# Side-chain swaps in a nanobody against a T9SS domain protein

The target is the T9SS C-terminal target domain-containing protein from Chryseotalea sanaruensis.

Target sequence, possibly a single domain: MTNARSLQITPDCDQFNVKVTVDQNNKVVLEVTGLKGKQLLHLVGNKGFAKQNISEEELNNLGKGSYVLIVIDQKGSENFCQKHVDFTIN

Starting nanobody, numbered sequentially along the chain: QVQLVEYGGGSVQAGGYLRLSCVASGSILLIYFMGWYRQAPGKERELVASIFDDDGTRYADSVKGRFTISRDNAKNTVYLQMNSLKPEDTAVYYCAALGLREENAIYWGQGTQVTVSS

Predicted starting complex, target first:
Amino acid sequence: MTNARSLQITPDCDQFNVKVTVDQNNKVVLEVTGLKGKQLLHLVGNKGFAKQNISEEELNNLGKGSYVLIVIDQKGSENFCQKHVDFTIN
Amino acid sequence: QVQLVEYGGGSVQAGGYLRLSCVASGSILLIYFMGWYRQAPGKERELVASIFDDDGTRYADSVKGRFTISRDNAKNTVYLQMNSLKPEDTAVYYCAALGLREENAIYWGQGTQVTVSS
Repeated sequence: MTNARSLQITPDCDQFNVKVTVDQNNKVVLEVTGLKGKQLLHLVGNKGFAKQNISEEELNNLGKGSYVLIVIDQKGSENFCQKHVDFTIN
Repeated sequence: QVQLVEYGGGSVQAGGYLRLSCVASGSILLIYFMGWYRQAPGKERELVASIFDDDGTRYADSVKGRFTISRDNAKNTVYLQMNSLKPEDTAVYYCAALGLREENAIYWGQGTQVTVSS
């Protein structure tokens, strides 16, 4: 097996950036720059929650916990960039 | 299609160590997340450690400093080194993976028992 990252990562992933902020009302604000393909959002929580293709509406209905949002710029079936960002809902 | 098999579980005394492995097979080029979950009887399954496509790692607070996740892509294997084991670490440990092409699929292994006696 080849390293999946080395097969799927190109230099243009350097422009793909993600920031998440959570305001005092637990509104999750996602800022994505450098997106060139289809945006995919996947969420993993510390209490066993995992959901692929989570919507921004669903991000704003999360229970208390710590989460990692995985943001993918899918430019082709085997061509994608990935970033992951931690946040907490109190 | 991805298949995950866990190895390395067993019984140890408190203060001991174990190394779990999770061997992946199938369509593994598109996996972007792998993690170890555990579930003790009567408790919720919890994420213990995770590793991402960029080798970034995350740990539950209860295991930080004691557990280390790592991966060997040449062997399609993710490891969990568990040191300074405590009775509260007793659980079935499951490997999990998320793959890009199957939007609703979380791949789970069948689990391996870890028992830590005092």

All structures and outcomes here come from a computational model, so they are plausible predictions that no measurement has verified.

## The aromatic side chains and surrounding loops

Problem: With the starting nanobody as the parent sequence, what follows from Phe33Asn in CDR1 and Phe52Leu in CDR2?

Solution: Predicted binding is reduced. In the parent, Phe33 lies against target Val44 and Ile70, and Phe52 covers target Val68, Ile70 and His84. The variant cannot be placed reliably, probably because smaller side chains, one of them polar, cover this greasy patch poorly.

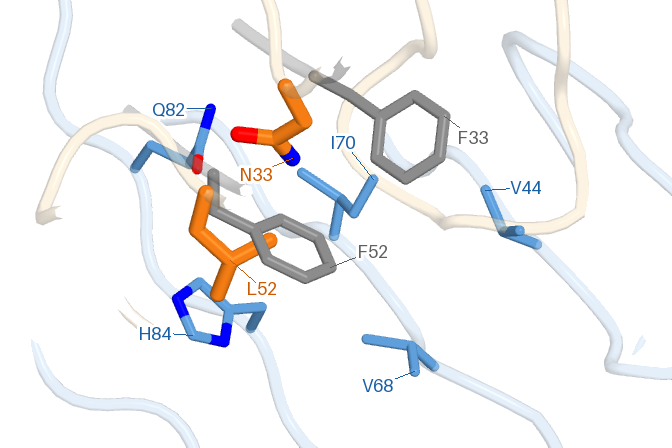
Phe33Asn and Phe52Leu, laid onto the parent's pose near target Val44, Val68, Ile70 and His84, with old side chains gray, new ones orange and target residues blue. These views use one predicted model apiece and draw its polar contacts as dashes; the text goes by what most predictions agree on, which may be fewer bonds.

Problem: How does the nanobody fare with Arg58Thr in CDR2 and Leu100Phe in CDR3?

Solution: The pair is predicted to be damaging, and the binding position becomes uncertain. Arg58 touches target Val68 and forms a salt bridge with target Asp86, which short, neutral threonine cannot replace. Leu100 rests against target Phe80, where a rigid ring may also fit less well.

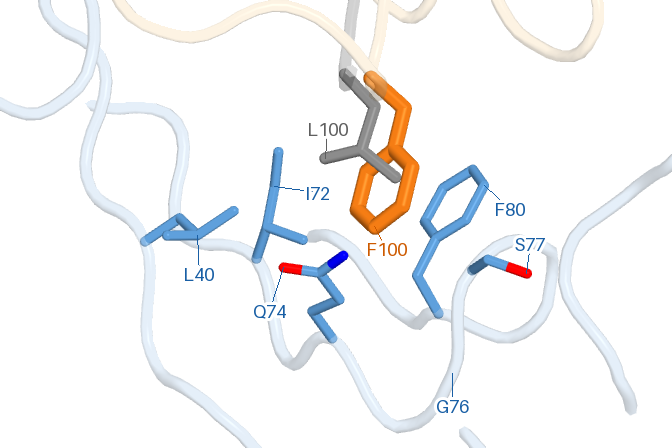
Leu100Phe near target Ile72, Gln74 and Phe80.

Problem: What if Asp55Gly in CDR2 and Glu103Tyr in CDR3 remove two negative charges?

Solution: Predicted binding is essentially unchanged. Position 55 makes no lasting contact either way, and position 103 only grazes target Gln52, so neither charge seems important. Elsewhere, Phe33 loses target Ile70 and Arg58 loses target Val68. The parent sequence is kept.

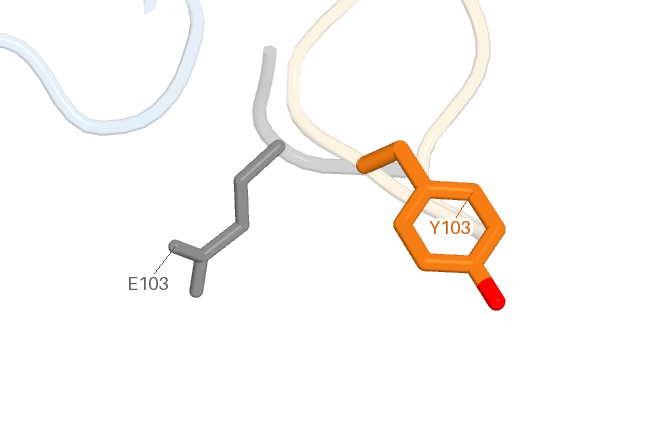
Glu103Tyr, with the old binder laid onto the new pose and no target residue close enough to draw.

Problem: What comes of Tyr32Arg in CDR1 with Gly99Asn in CDR3?

Solution: These swaps are predicted to be damaging. Tyr32 nestles among target Ile70, Ile72, Phe80 and Gln82, while Gly99 skims target Gln52. The variant finds no dependable pose. A charge may be unwelcome in that largely nonpolar site, or the loop may need glycine's flexibility.

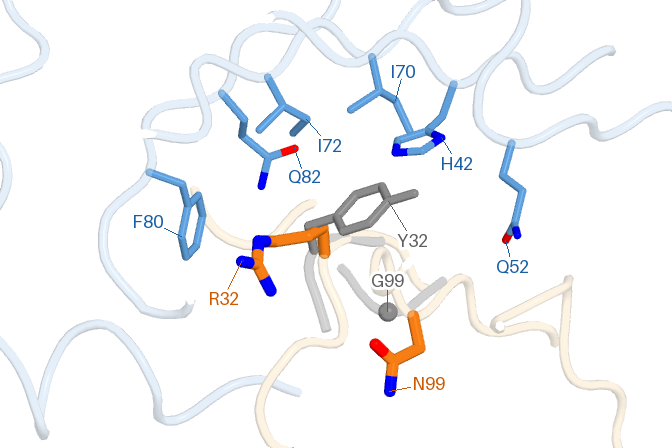
Tyr32Arg and Gly99Asn near target Gln52, Ile70, Ile72, Phe80 and Gln82.

Problem: What happens when both swaps, Phe52Thr and Gly56Ser, fall within CDR2?

Solution: Predicted binding is reduced, with no clear docking position. Gly56 has no regular partner on the target, so suspicion falls on Phe52Thr. Threonine is probably too small to span target Val68, Ile70 and His84, although replacing glycine could also disturb the turn.

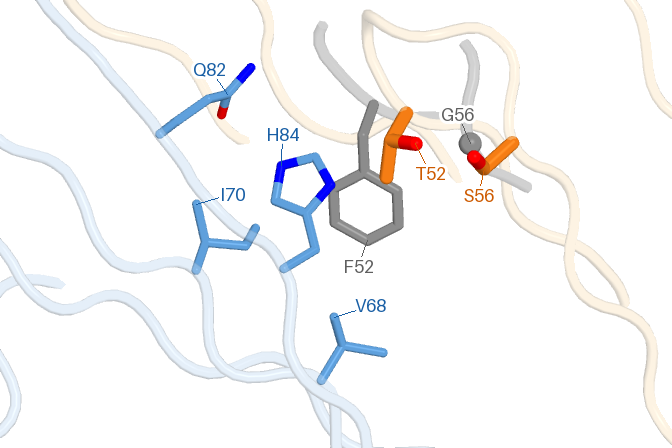
Phe52Thr and Gly56Ser near target Val68, Ile70 and His84.

Problem: And Phe52Gln, accompanied by Glu102Asp in CDR3?

Solution: This variant is also predicted to be damaging, and its placement is unresolved. Glu102 only brushes target Gln52, whereas Phe52 is central. Glutamine reaches farther than threonine but offers no hydrophobic face. Together, the swaps at 52 suggest that the ring matters.

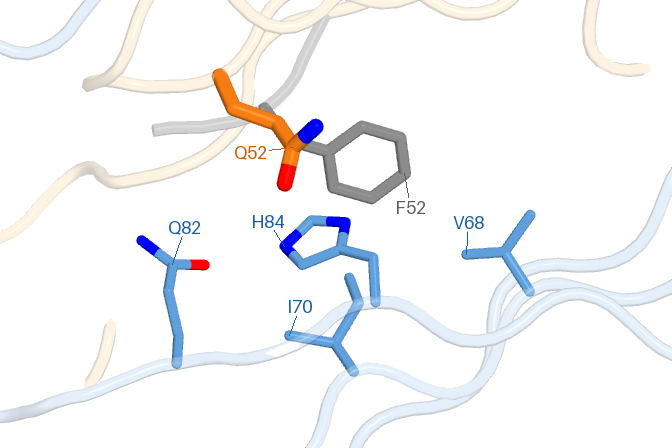
Phe52Gln near target Val68, Ile70 and His84.

## CDR1 and the CDR2 turn

Problem: What is the effect of the neighbouring CDR1 swaps Tyr32Arg and Phe33His?

Solution: Predicted binding is reduced, and the model settles on no arrangement. The original rings jointly cover target Val44, Ile70, Ile72 and Phe80. Histidine keeps a ring but is smaller and more polar, and arginine adds charge, so both plausibly suit this surface less.

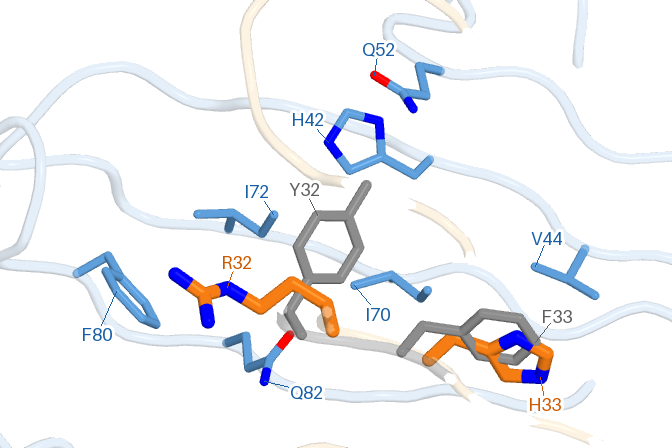
Tyr32Arg and Phe33His near target Val44, Ile70, Ile72 and Phe80.

Problem: What do Asp53Asn in CDR2 and Arg101Gly in CDR3 do together?

Solution: They are predicted to be advantageous, and this variant becomes the parent sequence. Asp53 grazes target Gln82, and Asn53 also brushes target Leu7 and Ile9. Glycine gives up Arg101's faint contact with target Ser77 and Glu78.

The pose shifts: Arg58 gains a hydrogen bond to the target His84 backbone, while Tyr32 leaves target Gln82. A neutral amide may sit more comfortably near nonpolar residues, but such light contacts do not establish which swap helps.

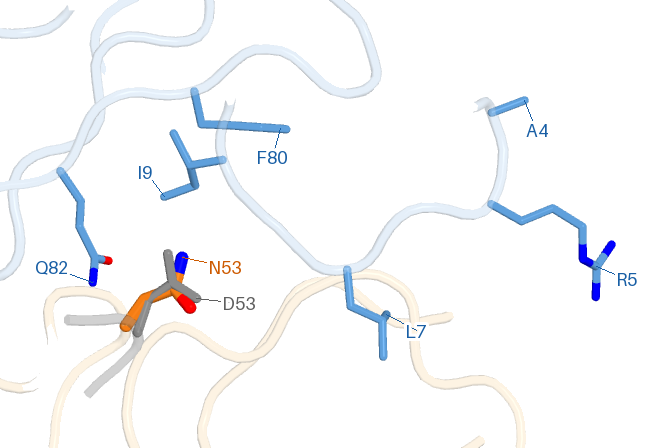
Asp53Asn near target Leu7, Ile9 and Gln82.

Problem: How does this parent respond to Asn53Ser in CDR2 and Asn104Leu in CDR3?

Solution: Predicted binding is reduced. Ser53 gains a hydrogen bond to target Gln82, Leu104 meets target His42 while keeping its backbone bond to target Gln52, and Tyr32 regains target Gln82. However, Tyr32 loses target His42, Leu98 loses target Gln52, and framework Trp108 loses target Gly48. The local gains apparently fail to repay these losses.

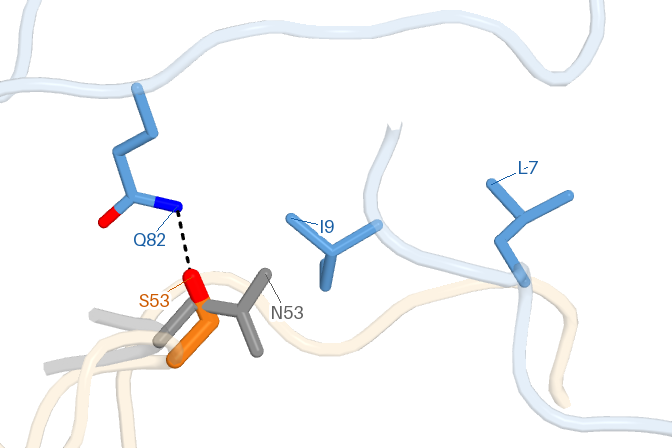
Asn53Ser near target Leu7, Ile9 and Gln82.

Problem: What about Phe33Ile in CDR1 with Gly56Gln in CDR2?

Solution: The combination is predicted to be severely damaging, leaving no trustworthy pose. Isoleucine is hydrophobic, but its branched shape may not reproduce the fit of Phe33 against target Val44 and Ile70. Gly56 lies at the edge of target His84, where glutamine could also strain the turn.

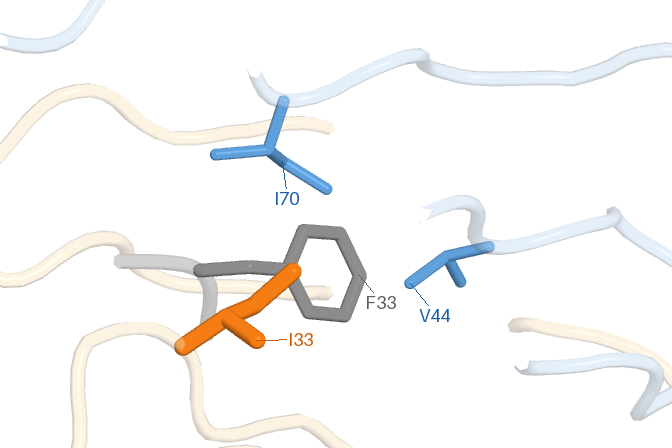
Phe33Ile near target Val44 and Ile70.

Problem: Where do Tyr32Thr in CDR1 and Ile106Met in CDR3 lead?

Solution: They are predicted to be tolerated, with little overall change, and the parent sequence stays. Thr32 keeps tyrosine's contacts with target His42 and Ile72, adds target Phe80 and makes a backbone hydrogen bond to target Gln82. Met106, like isoleucine, touches target Ala50.

The pose shifts, trading contacts. Gly99 and framework Asn73 gain hydrogen bonds to target His42 and Gln8, respectively, while Tyr37 and Arg58 lose theirs to the target backbone. Position 32 can evidently manage without a ring in this setting.

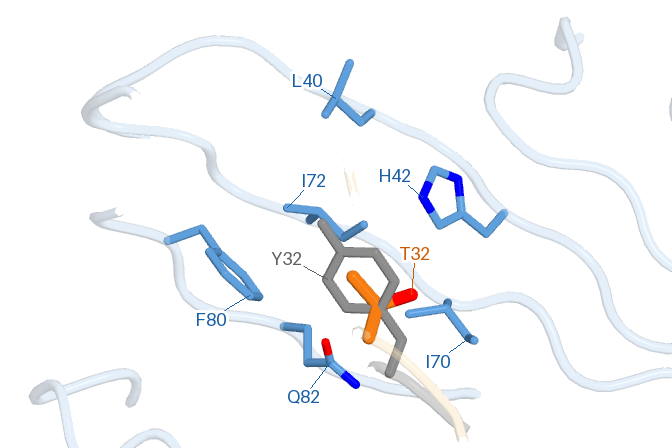
Tyr32Thr near target His42, Ile72, Phe80 and Gln82.

## The base of CDR3 and the polar contacts of CDR2

Problem: What results from Ile28Tyr in CDR1 and Leu98Asn in CDR3?

Solution: Predicted binding is sharply reduced, and the variant's position is unclear. Ile28 has no persistent target contact, but Leu98 leans on target His42 and Gln52. Asparagine is similar in size yet polar, so lost hydrophobic packing at 98 is the likelier cause.

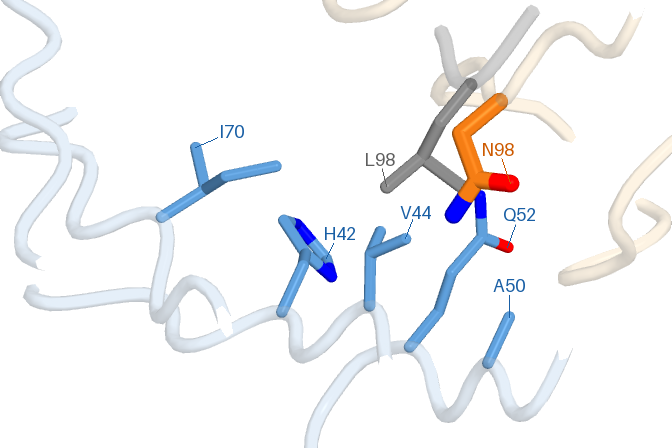
Leu98Asn near target His42, Val44 and Gln52.

Problem: What do the conservative swaps Asp54Asn in CDR2 and Ile106Leu in CDR3 bring?

Solution: Predicted binding is improved, and both enter the parent sequence. Asp54 hydrogen-bonds to target His84, whereas Asn54 bonds to the target Gln82 backbone, perhaps because an amide can donate a hydrogen. Leu106 keeps target Ala50 and also reaches target Gly48.

In the framework, Tyr37 gains contact with target Asn46, and Arg45 bonds to the target Lys47 backbone, although Leu98 loses target His42. The nanobody seems better seated against this target loop, and either swap could be responsible.

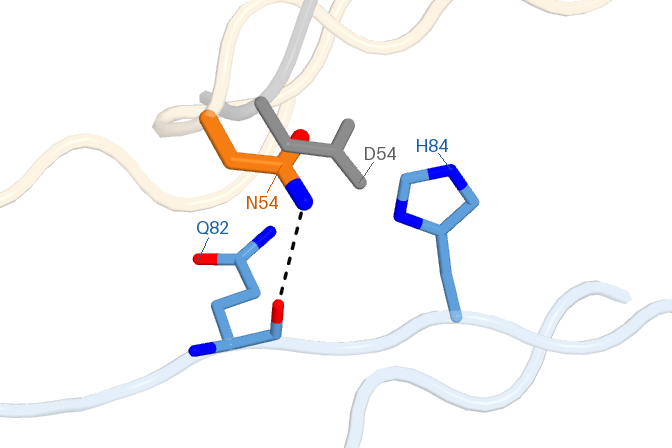
Asp54Asn near target Gln82 and His84.

Problem: In this parent, what is the outcome of Tyr32Arg in CDR1 with Arg58Phe in CDR2?

Solution: The pair is predicted to be highly damaging, with no reliable complex. Tyr32 now touches target His42, Gln52 and Ile72 and makes a backbone bond to target Gln82. Arg58 hydrogen-bonds to target His84 and pairs with target Asp86. Phenylalanine supplies neither polar interaction, which probably compounds the cost of a charge at 32.

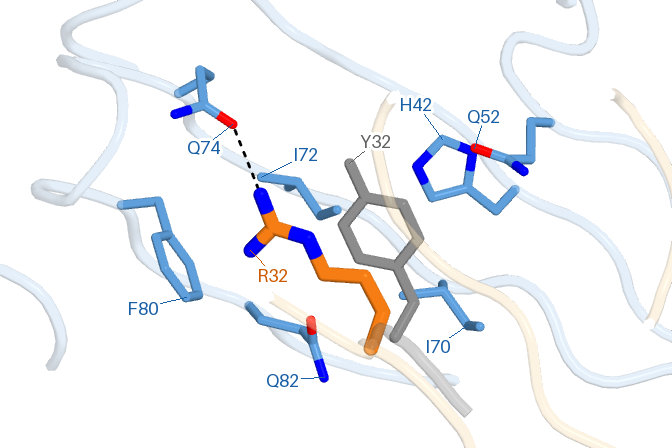
Tyr32Arg near target His42, Gln52, Ile72 and Gln82.

Problem: How does Phe33Ile in CDR1 fare alongside Gly99Ala in CDR3?

Solution: Predicted binding is greatly reduced, and no convincing pose emerges. Phe33 sits against target Val44, and Gly99 just reaches target Gln52. A second large loss with Ile33 points toward the missing ring, though alanine could also restrict the CDR3 backbone.

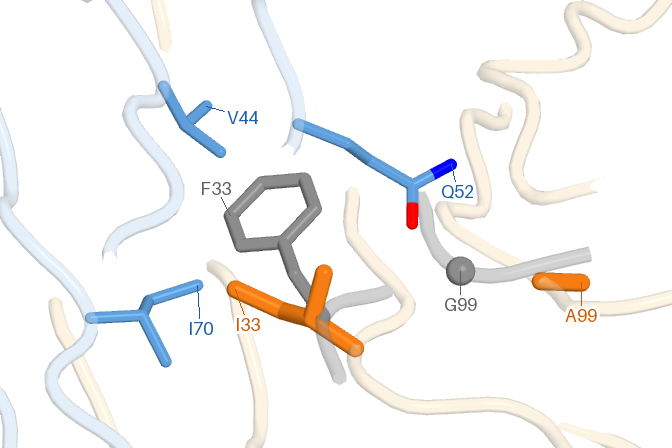
Phe33Ile and Gly99Ala, laid onto the parent's pose near target Val44, Gln52 and Ile70.

## Where CDR1 and CDR3 meet the target strands

Problem: What does CDR1 make of Tyr32Arg with Phe33Val?

Solution: These swaps are predicted to be very damaging, and the docking is again uncertain. Valine offers target Val44 much less surface than phenylalanine, while arginine replaces the ring lying against target His42, Gln52 and Ile72. Both changes resemble earlier losses, so their shares cannot be separated.

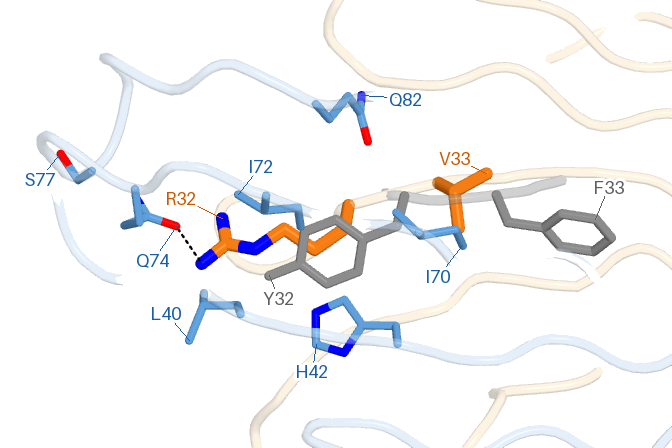
Tyr32Arg and Phe33Val near target His42, Ile70, Ile72 and Gln82.

Problem: What follows from Ile31Phe in CDR1 and Leu100Pro in CDR3?

Solution: The pair is predicted to be advantageous and joins the parent sequence. Position 31 makes no sustained contact before or after. Leu100 has no lasting partner in this parent, and Pro100 only skims target Gln52.

The nearby hydrogen bonds reorganize. Gly99 and Glu102 gain backbone bonds to target Gln52, and Glu103 takes over from Asn104 in bonding backbone to backbone with it. Leu30 loses target Phe80. Proline may hold CDR3 in a suitable shape, though Phe31 could contribute indirectly.

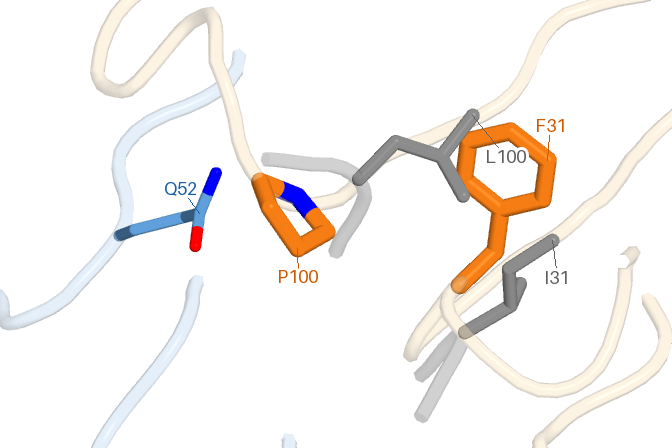
Ile31Phe and Leu100Pro with target Gln52.

Problem: What happens with Tyr32Glu in CDR1 and Leu98Phe in CDR3?

Solution: Predicted binding is strongly reduced. Glu32 keeps target His42 but loses target Gln52 and Ile72. Phe98 retains leucine's contacts with target Val44 and Gln52 and adds target Ala50. Meanwhile, framework Tyr37 loses target Asn46 and Lys47, and Arg45 loses its bond to the target Lys47 backbone. The charge at 32 or the bulk at 98 may unseat the framework.

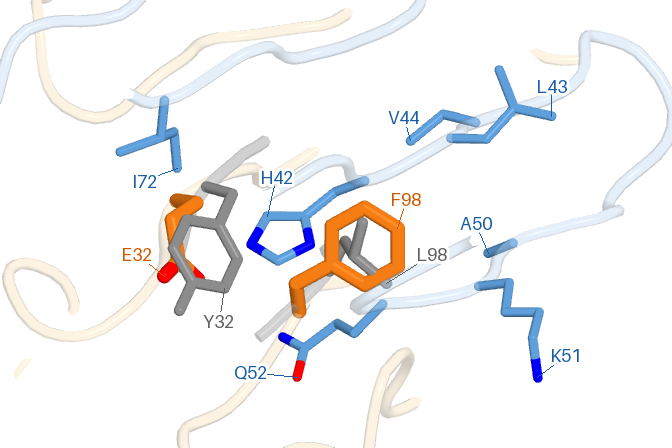
Tyr32Glu and Leu98Phe near target His42, Val44, Ala50, Gln52 and Ile72.

Problem: What if those positions take Tyr32Trp and Leu98Gly instead?

Solution: This variant is predicted to be severely damaging. Trp32 spreads over target His42, Val44, Gln52 and Ile70 but leaves target Ile72, and Gly98 holds no steady contact. The pose shifts, and the same Tyr37 and Arg45 contacts disappear. A larger ring at 32 apparently cannot stand in for Leu98.

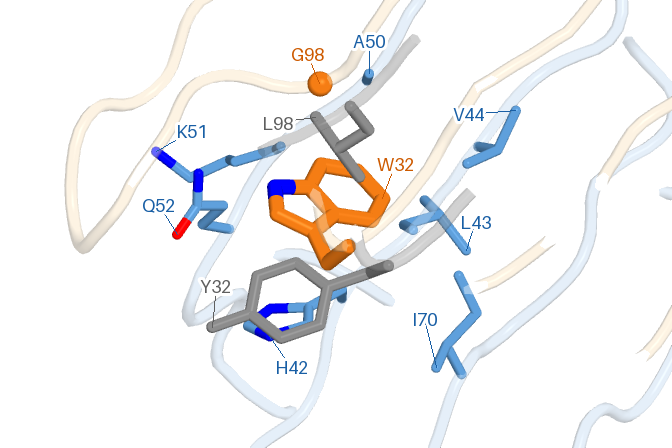
Tyr32Trp and Leu98Gly near target His42, Val44, Gln52 and Ile70.

## What this target wants from a binder

The best design carries Ile31Phe, Asp53Asn, Asp54Asn, Leu100Pro, Arg101Gly and Ile106Leu. Its predicted binding is greatly improved over the start, and its interface is modelled with confidence.

Final sequence: QVQLVEYGGGSVQAGGYLRLSCVASGSILLFYFMGWYRQAPGKERELVASIFNNDGTRYADSVKGRFTISRDNAKNTVYLQMNSLKPEDTAVYYCAALGPGEENALYWGQGTQVTVSS

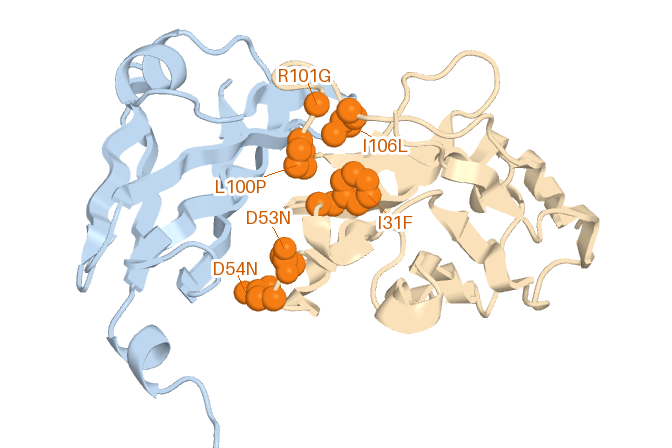
The final complex, with the target pale blue, the binder pale orange and side chains that differ from the start as orange spheres.

Every variant pairs two swaps, so preferences at single positions remain inferences. The predictions favor a hydrophobic core on the target's strands: Phe33 against target Val44, Phe52 over target Val68, Ile70 and His84, and Leu98 against target Val44 and Gln52. Position 32 appears to suit an uncharged residue of moderate size, with tyrosine retained and threonine tolerated.

Around that core, the predictions favor Arg58 for target His84 and Asp86, neutral amides at binder positions 53 and 54, and a CDR3 with Gly99, Pro100 and Gly101 that presents its backbone to target Gln52. Leu106 and framework Tyr37, Glu44, Arg45, Leu47 and Trp108 hold the target stretch from Gly45 to Ala50, including a salt bridge from Glu44 to target Lys47.

The predictions argue against charge at binder position 32, against replacing Phe33, Phe52, Arg58 or Leu98, and against accepting a new local contact at the expense of the framework's hold on the target loop.